# Side-chain replacements in a nanobody designed against a Prevotella HIT domain-containing protein

The starting design was a nanobody (VHH) modelled against a HIT domain-containing protein from Prevotella, with all three of its complementarity-determining regions (CDRs) on the target. All structures and binding effects described here were computed, and experiments would be needed to confirm them.

Target sequence: MKSDPKDCLYCQNNETLHSLMLEVTELSVSRVFIFKEQTYKGRCLVAYKDHVDDLNLLSDDNRNAFMDDVARVTRAMQKLFHPDKINYGAYSDTLEHLHFHLVPKYTGGPDFGGVFRMNPQNIYLTDGEYAQMAEALRKELE

Starting nanobody: QVQLVESGGGLVQVGGSLRLSCVVSGSISFDGIVGWYRQAPGKRREMVADILSIGIKFYAGSVKGRFTISRDNAKKTSYLQMNNVKPEDTGVYYCRLSYKGLYWGQGTQVTVSS

Co-folded model of the target and the binder:
Amino acid sequence: MKSDPKDCLYCQNNETLHSLMLEVTELSVSRVFIFKEQTYKGRCLVAYKDHVDDLNLLSDDNRNAFMDDVARVTRAMQKLFHPDKINYGAYSDTLEHLHFHLVPKYTGGPDFGGVFRMNPQNIYLTDGEYAQMAEALRKELE
Amino acid sequence: QVQLVESGGGLVQVGGSLRLSCVVSGSISFDGIVGWYRQAPGKRREMVADILSIGIKFYAGSVKGRFTISRDNAKKTSYLQMNNVKPEDTGVYYCRLSYKGLYWGQGTQVTVSS
Repeated sequence: MKSDPKDCLYCQNNETLHSLMLEVTELSVSRVFIFKEQTYKGRCLVAYKDHVDDLNLLSDDNRNAFMDDVARVTRAMQKLFHPDKINYGAYSDTLEHLHFHLVPKYTGGPDFGGVFRMNPQNIYLTDGEYAQMAEALRKELE
Repeated sequence: QVQLVESGGGLVQVGGSLRLSCVVSGSISFDGIVGWYRQAPGKRREMVADILSIGIKFYAGSVKGRFTISRDNAKKTSYLQMNNVKPEDTGVYYCRLSYKGLYWGQGTQVTVSS
């Protein structure tokens, strides 16, 4: 069963989306975002370009291209932030549009060795700092 | 081997200022996240500030607006400018580098007196 794009923050590009994340760029089949809550320094999201509710609903080619896009963002994050690990999370119980959280983890940092918190609501940057991070990521993804 | 050496600690009056320095030496890249952490007696070590290699700065809420972290990549050095200090800023301040693992300095004591 396909969820309704009219209820999807990615499809509507609505104020809820803008309150949660900043769009960085588009890749082959994805939109790339910085998550505004930065407890995990450098946390990004990669959302599939079209309204699709699950990874298994993509063709093989589009699924491979989507995972290639995820890997590209991972490499950019590794170069810019040097995390010890990236945690990947795809949780679509309520926001069904296919997206992955890419969560950098650092030894001795928040929740290393455990499950990342979805919405810590703790650390936020200035608008200038978000723009700086977005530009750095955009340049690495060119 | 990798060594982080803090300096600049000492006694400072409430409302005063102090500047901490951390020099990183050894065969390690200075491309990671550099930070300052502190530990008061009987408390856990807590983050004070981190600075990314691209210059974005993160601060604990208790120090935001009063402390400034910076880095000089050519000197492999990090600085913490502590302004308008308060008694709760008292503790041992540790330099930290996160780059393919985690490295700590030995710490420098900061004591805020009235």

Residues are numbered sequentially along each chain, not by an antibody scheme. In CDR2, Asp50 formed a salt bridge with target Lys41, while Leu52, Ile56 and Phe58 covered a patch including target Phe81, Ile123, Leu125 and Met133. Binder Asp31 and Tyr99 lay against target His82, and the backbone of binder Gly101 hydrogen-bonded to target Asp84. Each design was made from, and compared with, the best so far, called the incumbent.

## 1. S53V/L102S

With S53V/L102S, computed binding went down. In CDR2, Val53 lost the serine's faint contact with target Leu80. In CDR3, Leu102 had rested against target Thr107, which the shorter serine hardly reached. That lost packing may have outweighed a new salt bridge from binder Arg96 to target Asp84, although neither replacement was tested alone.

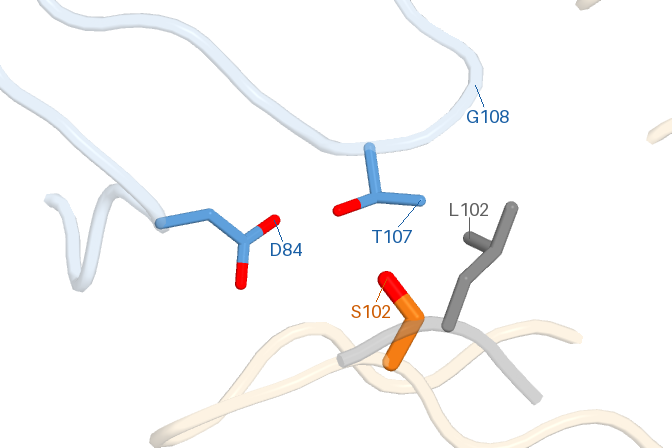
L102S is shown near target Asp84, Thr107 and Gly108, with the old side chain gray, the new one orange and target residues blue. The close-ups each come from a single predicted structure, whose polar contacts are dashed; some don't hold up in repeat predictions, and the text doesn't count them.

## 2. Y99M

Computed binding went up with Y99M, and this design became the incumbent. Tyrosine and methionine at this CDR3 position both lay against target His82, so the contacts do not explain the gain. The flexible methionine may simply have fitted the histidine ring better.

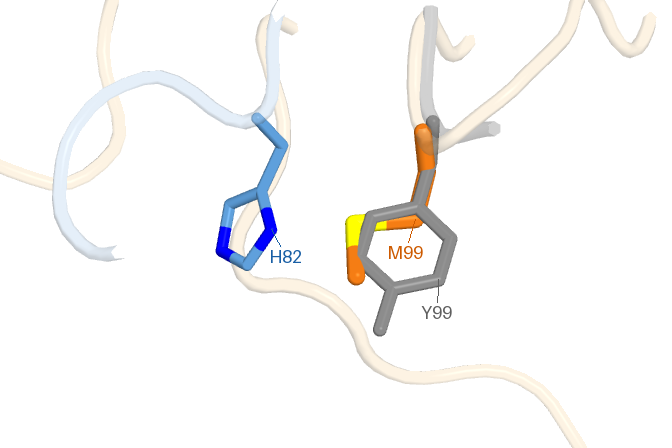
Y99M is shown beside target His82.

## 3. G101Y

G101Y sent computed binding sharply down. The CDR3 backbone lost its hydrogen bond to target Asp84, and the tyrosine found no lasting contact in return. Glycine permits backbone angles that other residues disfavor, and the loop probably needed that freedom.

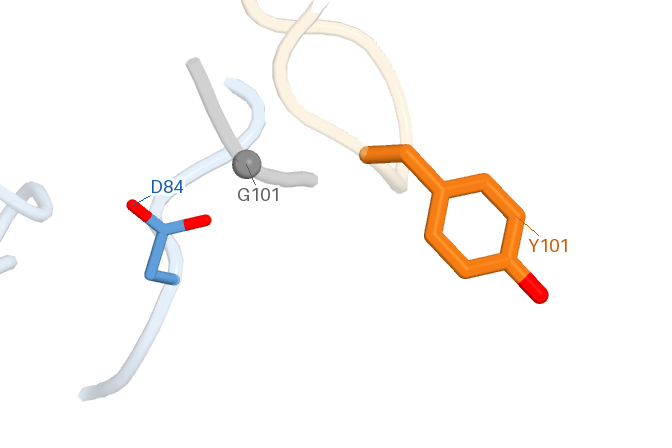
G101Y is shown with target Asp84.

## 4. K100W/L102N

After the CDR3 replacements K100W/L102N, computed binding went down steeply. Lys100 had brushed target His82 and Asp84, whereas tryptophan grazed only Asp84. Asn102 stayed against target Thr107 and added a hydrogen bond to its backbone. Removing a positive charge near the aspartate may have been costly, but the contacts give no clear cause.

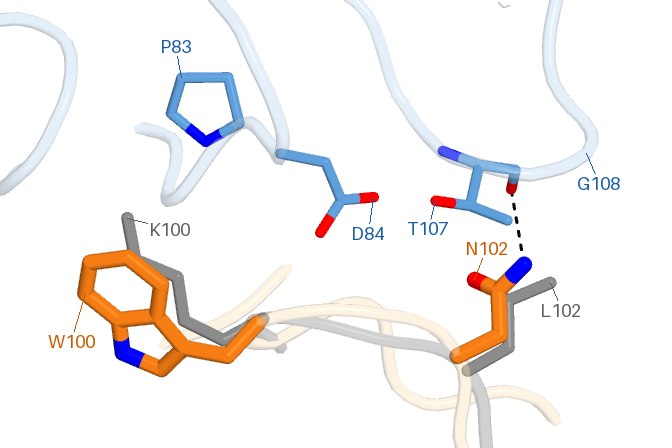
K100W/L102N is shown with target Pro83, Asp84, Thr107 and Gly108.

## 5. G32R/G55M

Computed binding fell a long way with G32R/G55M. In CDR1, Arg32 turned a marginal contact with target His82 into packing and a hydrogen bond, while Met55 in CDR2, like the glycine, only skimmed target Gln132. Binder Ile54 lost contact with target Ala136, and binder Ile56 with target Leu125 and Glu129, suggesting that the added bulk unsettled CDR2.

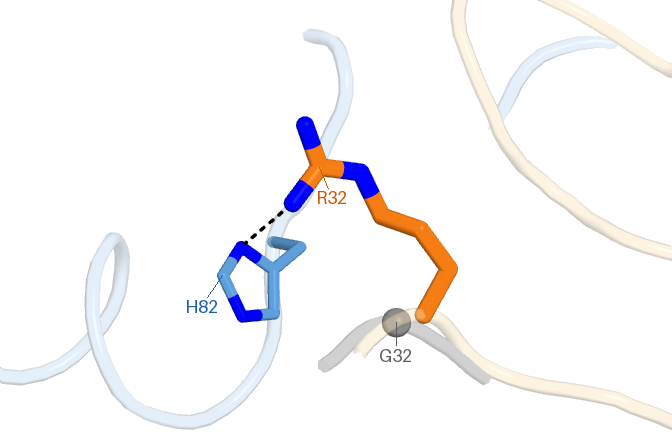
G32R is shown beside target His82.

## 6. F58V/L102D

F58V/L102D brought computed binding down markedly. Phe58 in CDR2 had spanned target Lys41, Ile123 and Leu125, but the smaller valine retained only Lys41. Asp102 still lay against target Thr107. Reduced hydrophobic coverage is a plausible cause, though the added negative charge may have contributed.

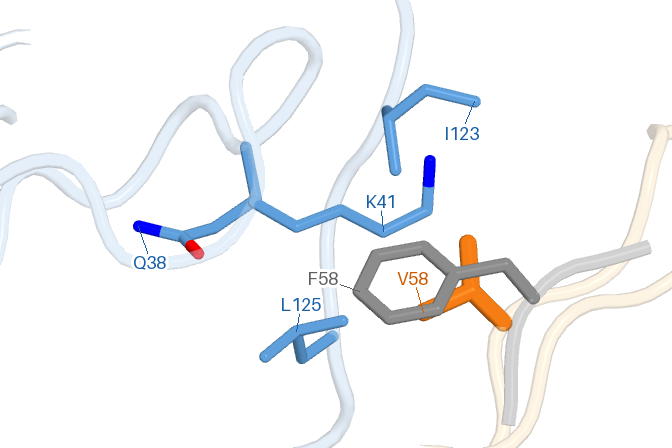
F58V is shown among target Gln38, Lys41, Ile123 and Leu125.

## 7. F58Q

With F58Q alone, computed binding went far down. Glutamine hydrogen-bonded to target Lys41 and stayed against Ile123, but no longer covered Leu125. Binder Asp50 also lost its packing against that lysine. A polar bond was apparently a poor substitute for a broad aromatic face on this largely nonpolar patch.

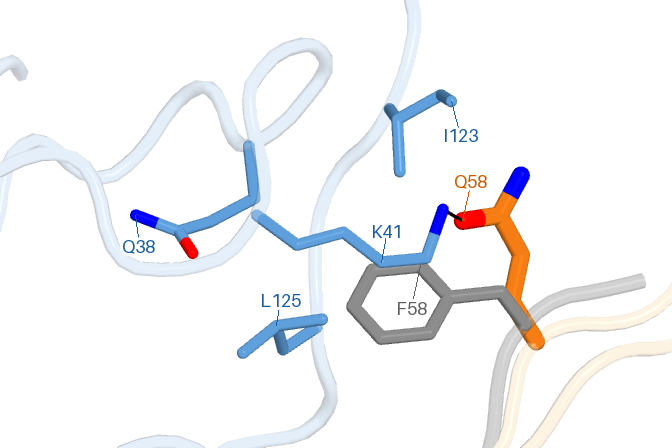
F58Q is shown among target Gln38, Lys41, Ile123 and Leu125.

## 8. D31N/G32S

The CDR1 pair D31N/G32S lowered computed binding. Asn31 kept the contact with target His82 and added a hydrogen bond through its own backbone, while Ser32 bonded to the backbone of target Phe81 and His82. However, binder Ile54, Ile56 and Met99 lost their respective contacts with target Ala136, Glu129 and His82. The new bonds seem not to have repaid that loss.

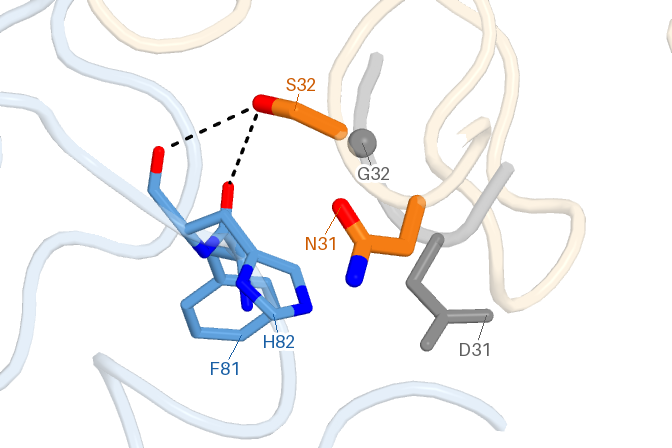
D31N/G32S is shown with target Phe81 and His82.

## 9. S53A/K57P

With S53A/K57P, computed binding went up, and both CDR2 replacements joined Y99M in the incumbent. Ala53 gave up a faint contact with target Leu80, and Pro57, like the lysine, only grazed target Glu129. These contacts do not account for the gain. Proline may have stiffened the loop in a suitable shape, but its effect was not isolated.

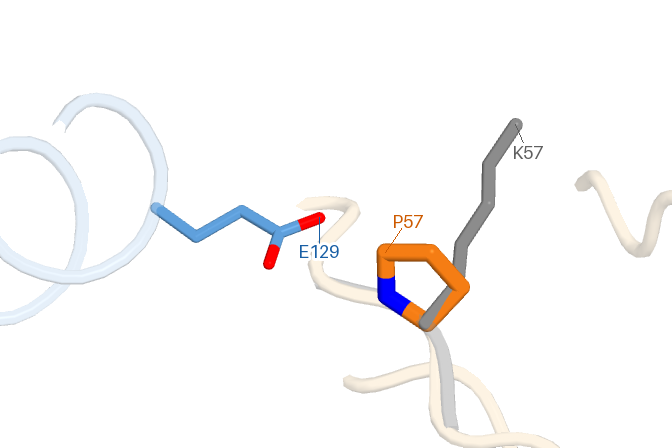
K57P is shown near target Glu129.

## 10. L102F

Computed binding went down with L102F. Phenylalanine rested against target Thr107 just as leucine had, leaving the decline unexplained. The larger ring found no additional partner on this target loop.

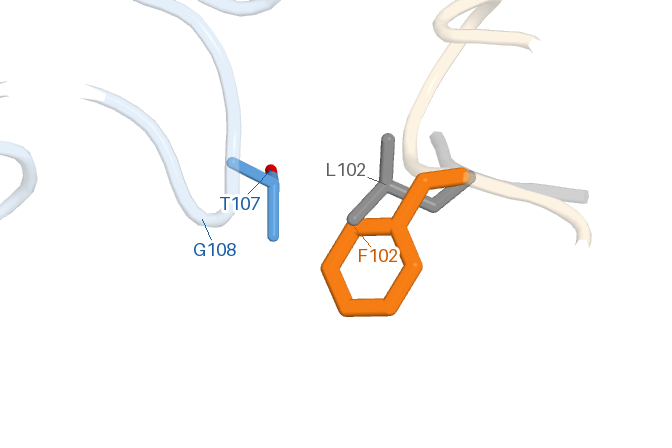
L102F is shown beside target Thr107 and Gly108.

## 11. P57N/L102V

P57N/L102V drove computed binding far down. Asn57 made only glancing contacts with target Leu125 and Glu129, and Val102 lost the leucine's hold on target Thr107. The nanobody shifted, bringing its Tyr37 and Met47 to target Gly108 and breaking the bond between its Gly101 and target Asp84. Either replacement could have prompted the movement.

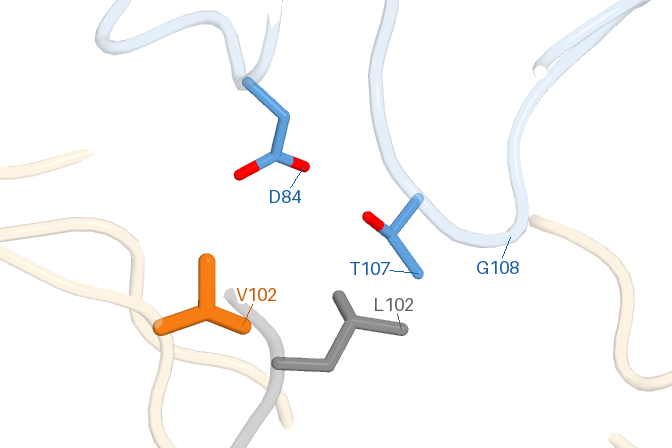
L102V is shown with target Asp84, Thr107 and Gly108.

## 12. D31T/S98L

For D31T/S98L, the drop in computed binding was large. Thr31 preserved the contact with target His82, and Leu98 in CDR3 pressed against target Tyr106, which serine had only brushed. Yet binder Met99 left target His82, and binder Gly101 lost its bond to target Asp84. The bulkier leucine may have displaced its neighbors in the loop.

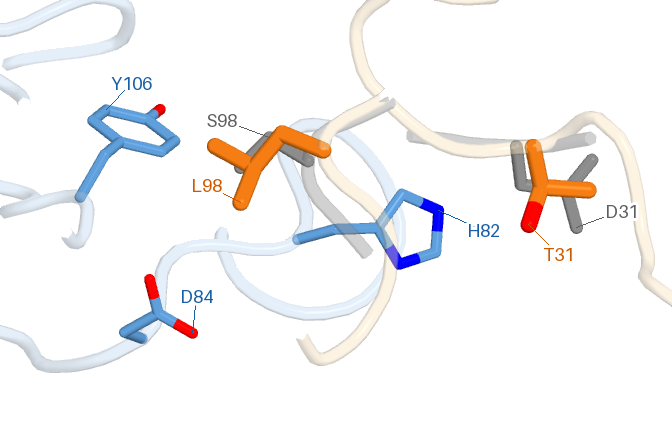
D31T/S98L is shown with target His82, Asp84 and Tyr106.

## 13. L52F/L102Q

L52F/L102Q moved computed binding up, and both replacements passed into the incumbent. Leu52 had contacted target Lys41 and Phe81; phenylalanine kept these and also reached Gly42 and Met133. Gln102 remained against target Thr107. Elsewhere, framework Lys64 bonded to the backbone of target Tyr124, although binder Ile54 and Ile56 lost some packing. Fuller coverage of the hydrophobic patch is a plausible explanation, but the glutamine may share the credit.

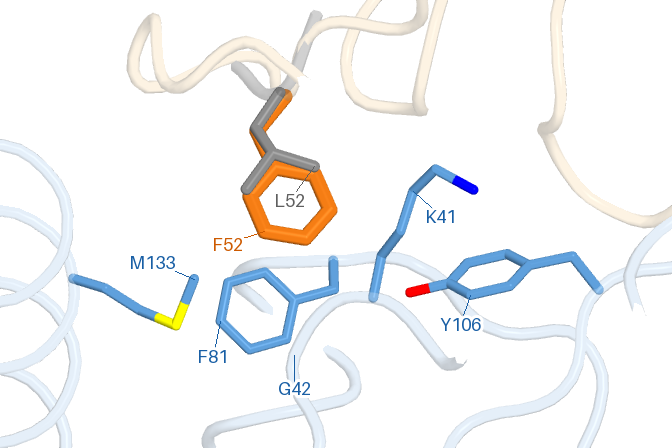
L52F is shown among target Lys41, Gly42, Phe81, Tyr106 and Met133.

## 14. F52L/F58I

Computed binding went down heavily with F52L/F58I. The restored Leu52 no longer reached target Gly42 or Met133. Ile58 contacted target Lys41 and Ile123 but gave up Gln38 and Leu125. Both new side chains were nonpolar, which suggests that size and shape mattered here as well as hydrophobicity.

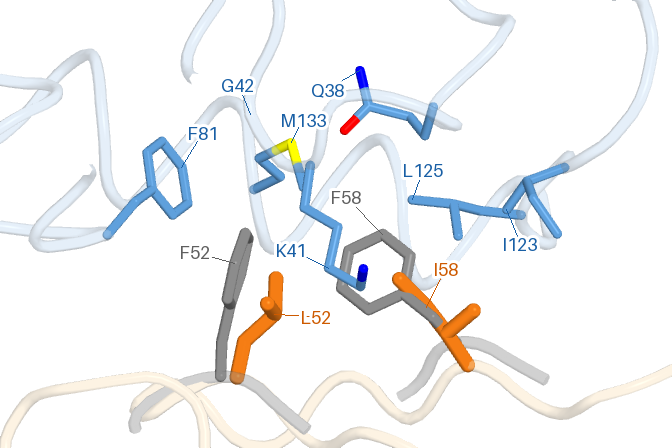
F52L/F58I is shown with target Gln38, Lys41, Gly42, Phe81, Ile123, Leu125 and Met133.

## 15. G101N

G101N caused a steep fall in computed binding. Asparagine lost the backbone hydrogen bond to target Asp84 and made no stable contact, while binder Met99 came away from target His82. A modest polar residue thus fared like tyrosine, supporting the inference that this position needed glycine.

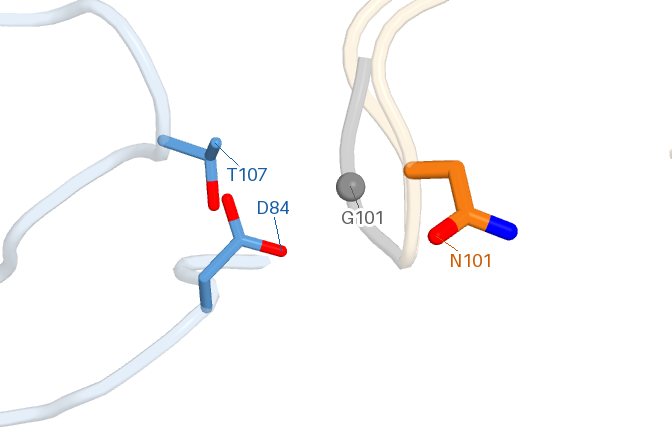
G101N is shown near target Asp84 and Thr107.

## 16. F58D/G101S

With F58D/G101S, computed binding went down greatly. The nanobody could not be placed reliably on the target, so no new contacts could be assigned. The design had removed both the ring covering target Leu125 and the glycine bonded to target Asp84, each already costly to replace alone.

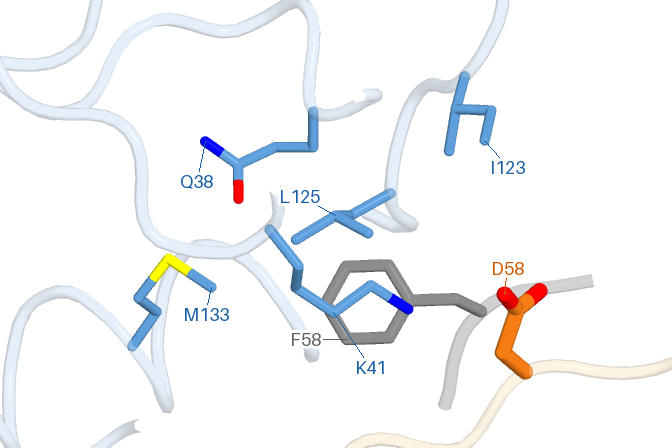
F58D is shown with target Gln38, Lys41, Ile123, Leu125 and Met133.

## The final design and the target's preferences

Design 13 was the best overall, carrying L52F/S53A/K57P/Y99M/L102Q. Its computed binding was far above that of the starting nanobody, and its interface was predicted with confidence.

Final nanobody: QVQLVESGGGLVQVGGSLRLSCVVSGSISFDGIVGWYRQAPGKRREMVADIFAIGIPFYAGSVKGRFTISRDNAKKTSYLQMNNVKPEDTGVYYCRLSMKGQYWGQGTQVTVSS

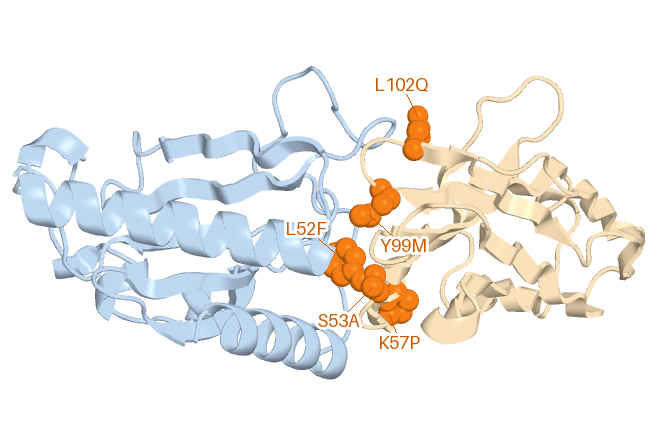
The final complex is shown with the target pale blue, the binder pale orange and the side chains that differ from the start as orange spheres.

The predictions favored a binder whose CDR2 covered the patch around target Lys41, Phe81, Leu125 and Met133 with large nonpolar side chains. On the binder, this meant phenylalanines at 52 and 58, with Ile56 alongside and Asp50 pairing with the target lysine, although those last two were never varied. Ala53 and Pro57 were favored as a pair. In CDR3, the predictions preferred methionine to tyrosine at 99, against target His82, and glycine at 101, for its backbone bond to target Asp84. Glutamine at 102 suited target Thr107, at least in company with binder Phe52.

The predictions argued against smaller or polar residues at binder position 58, any tested replacement of Gly101, and phenylalanine at 102. They also disfavored designs that gained hydrogen bonds or added bulk at the expense of established packing.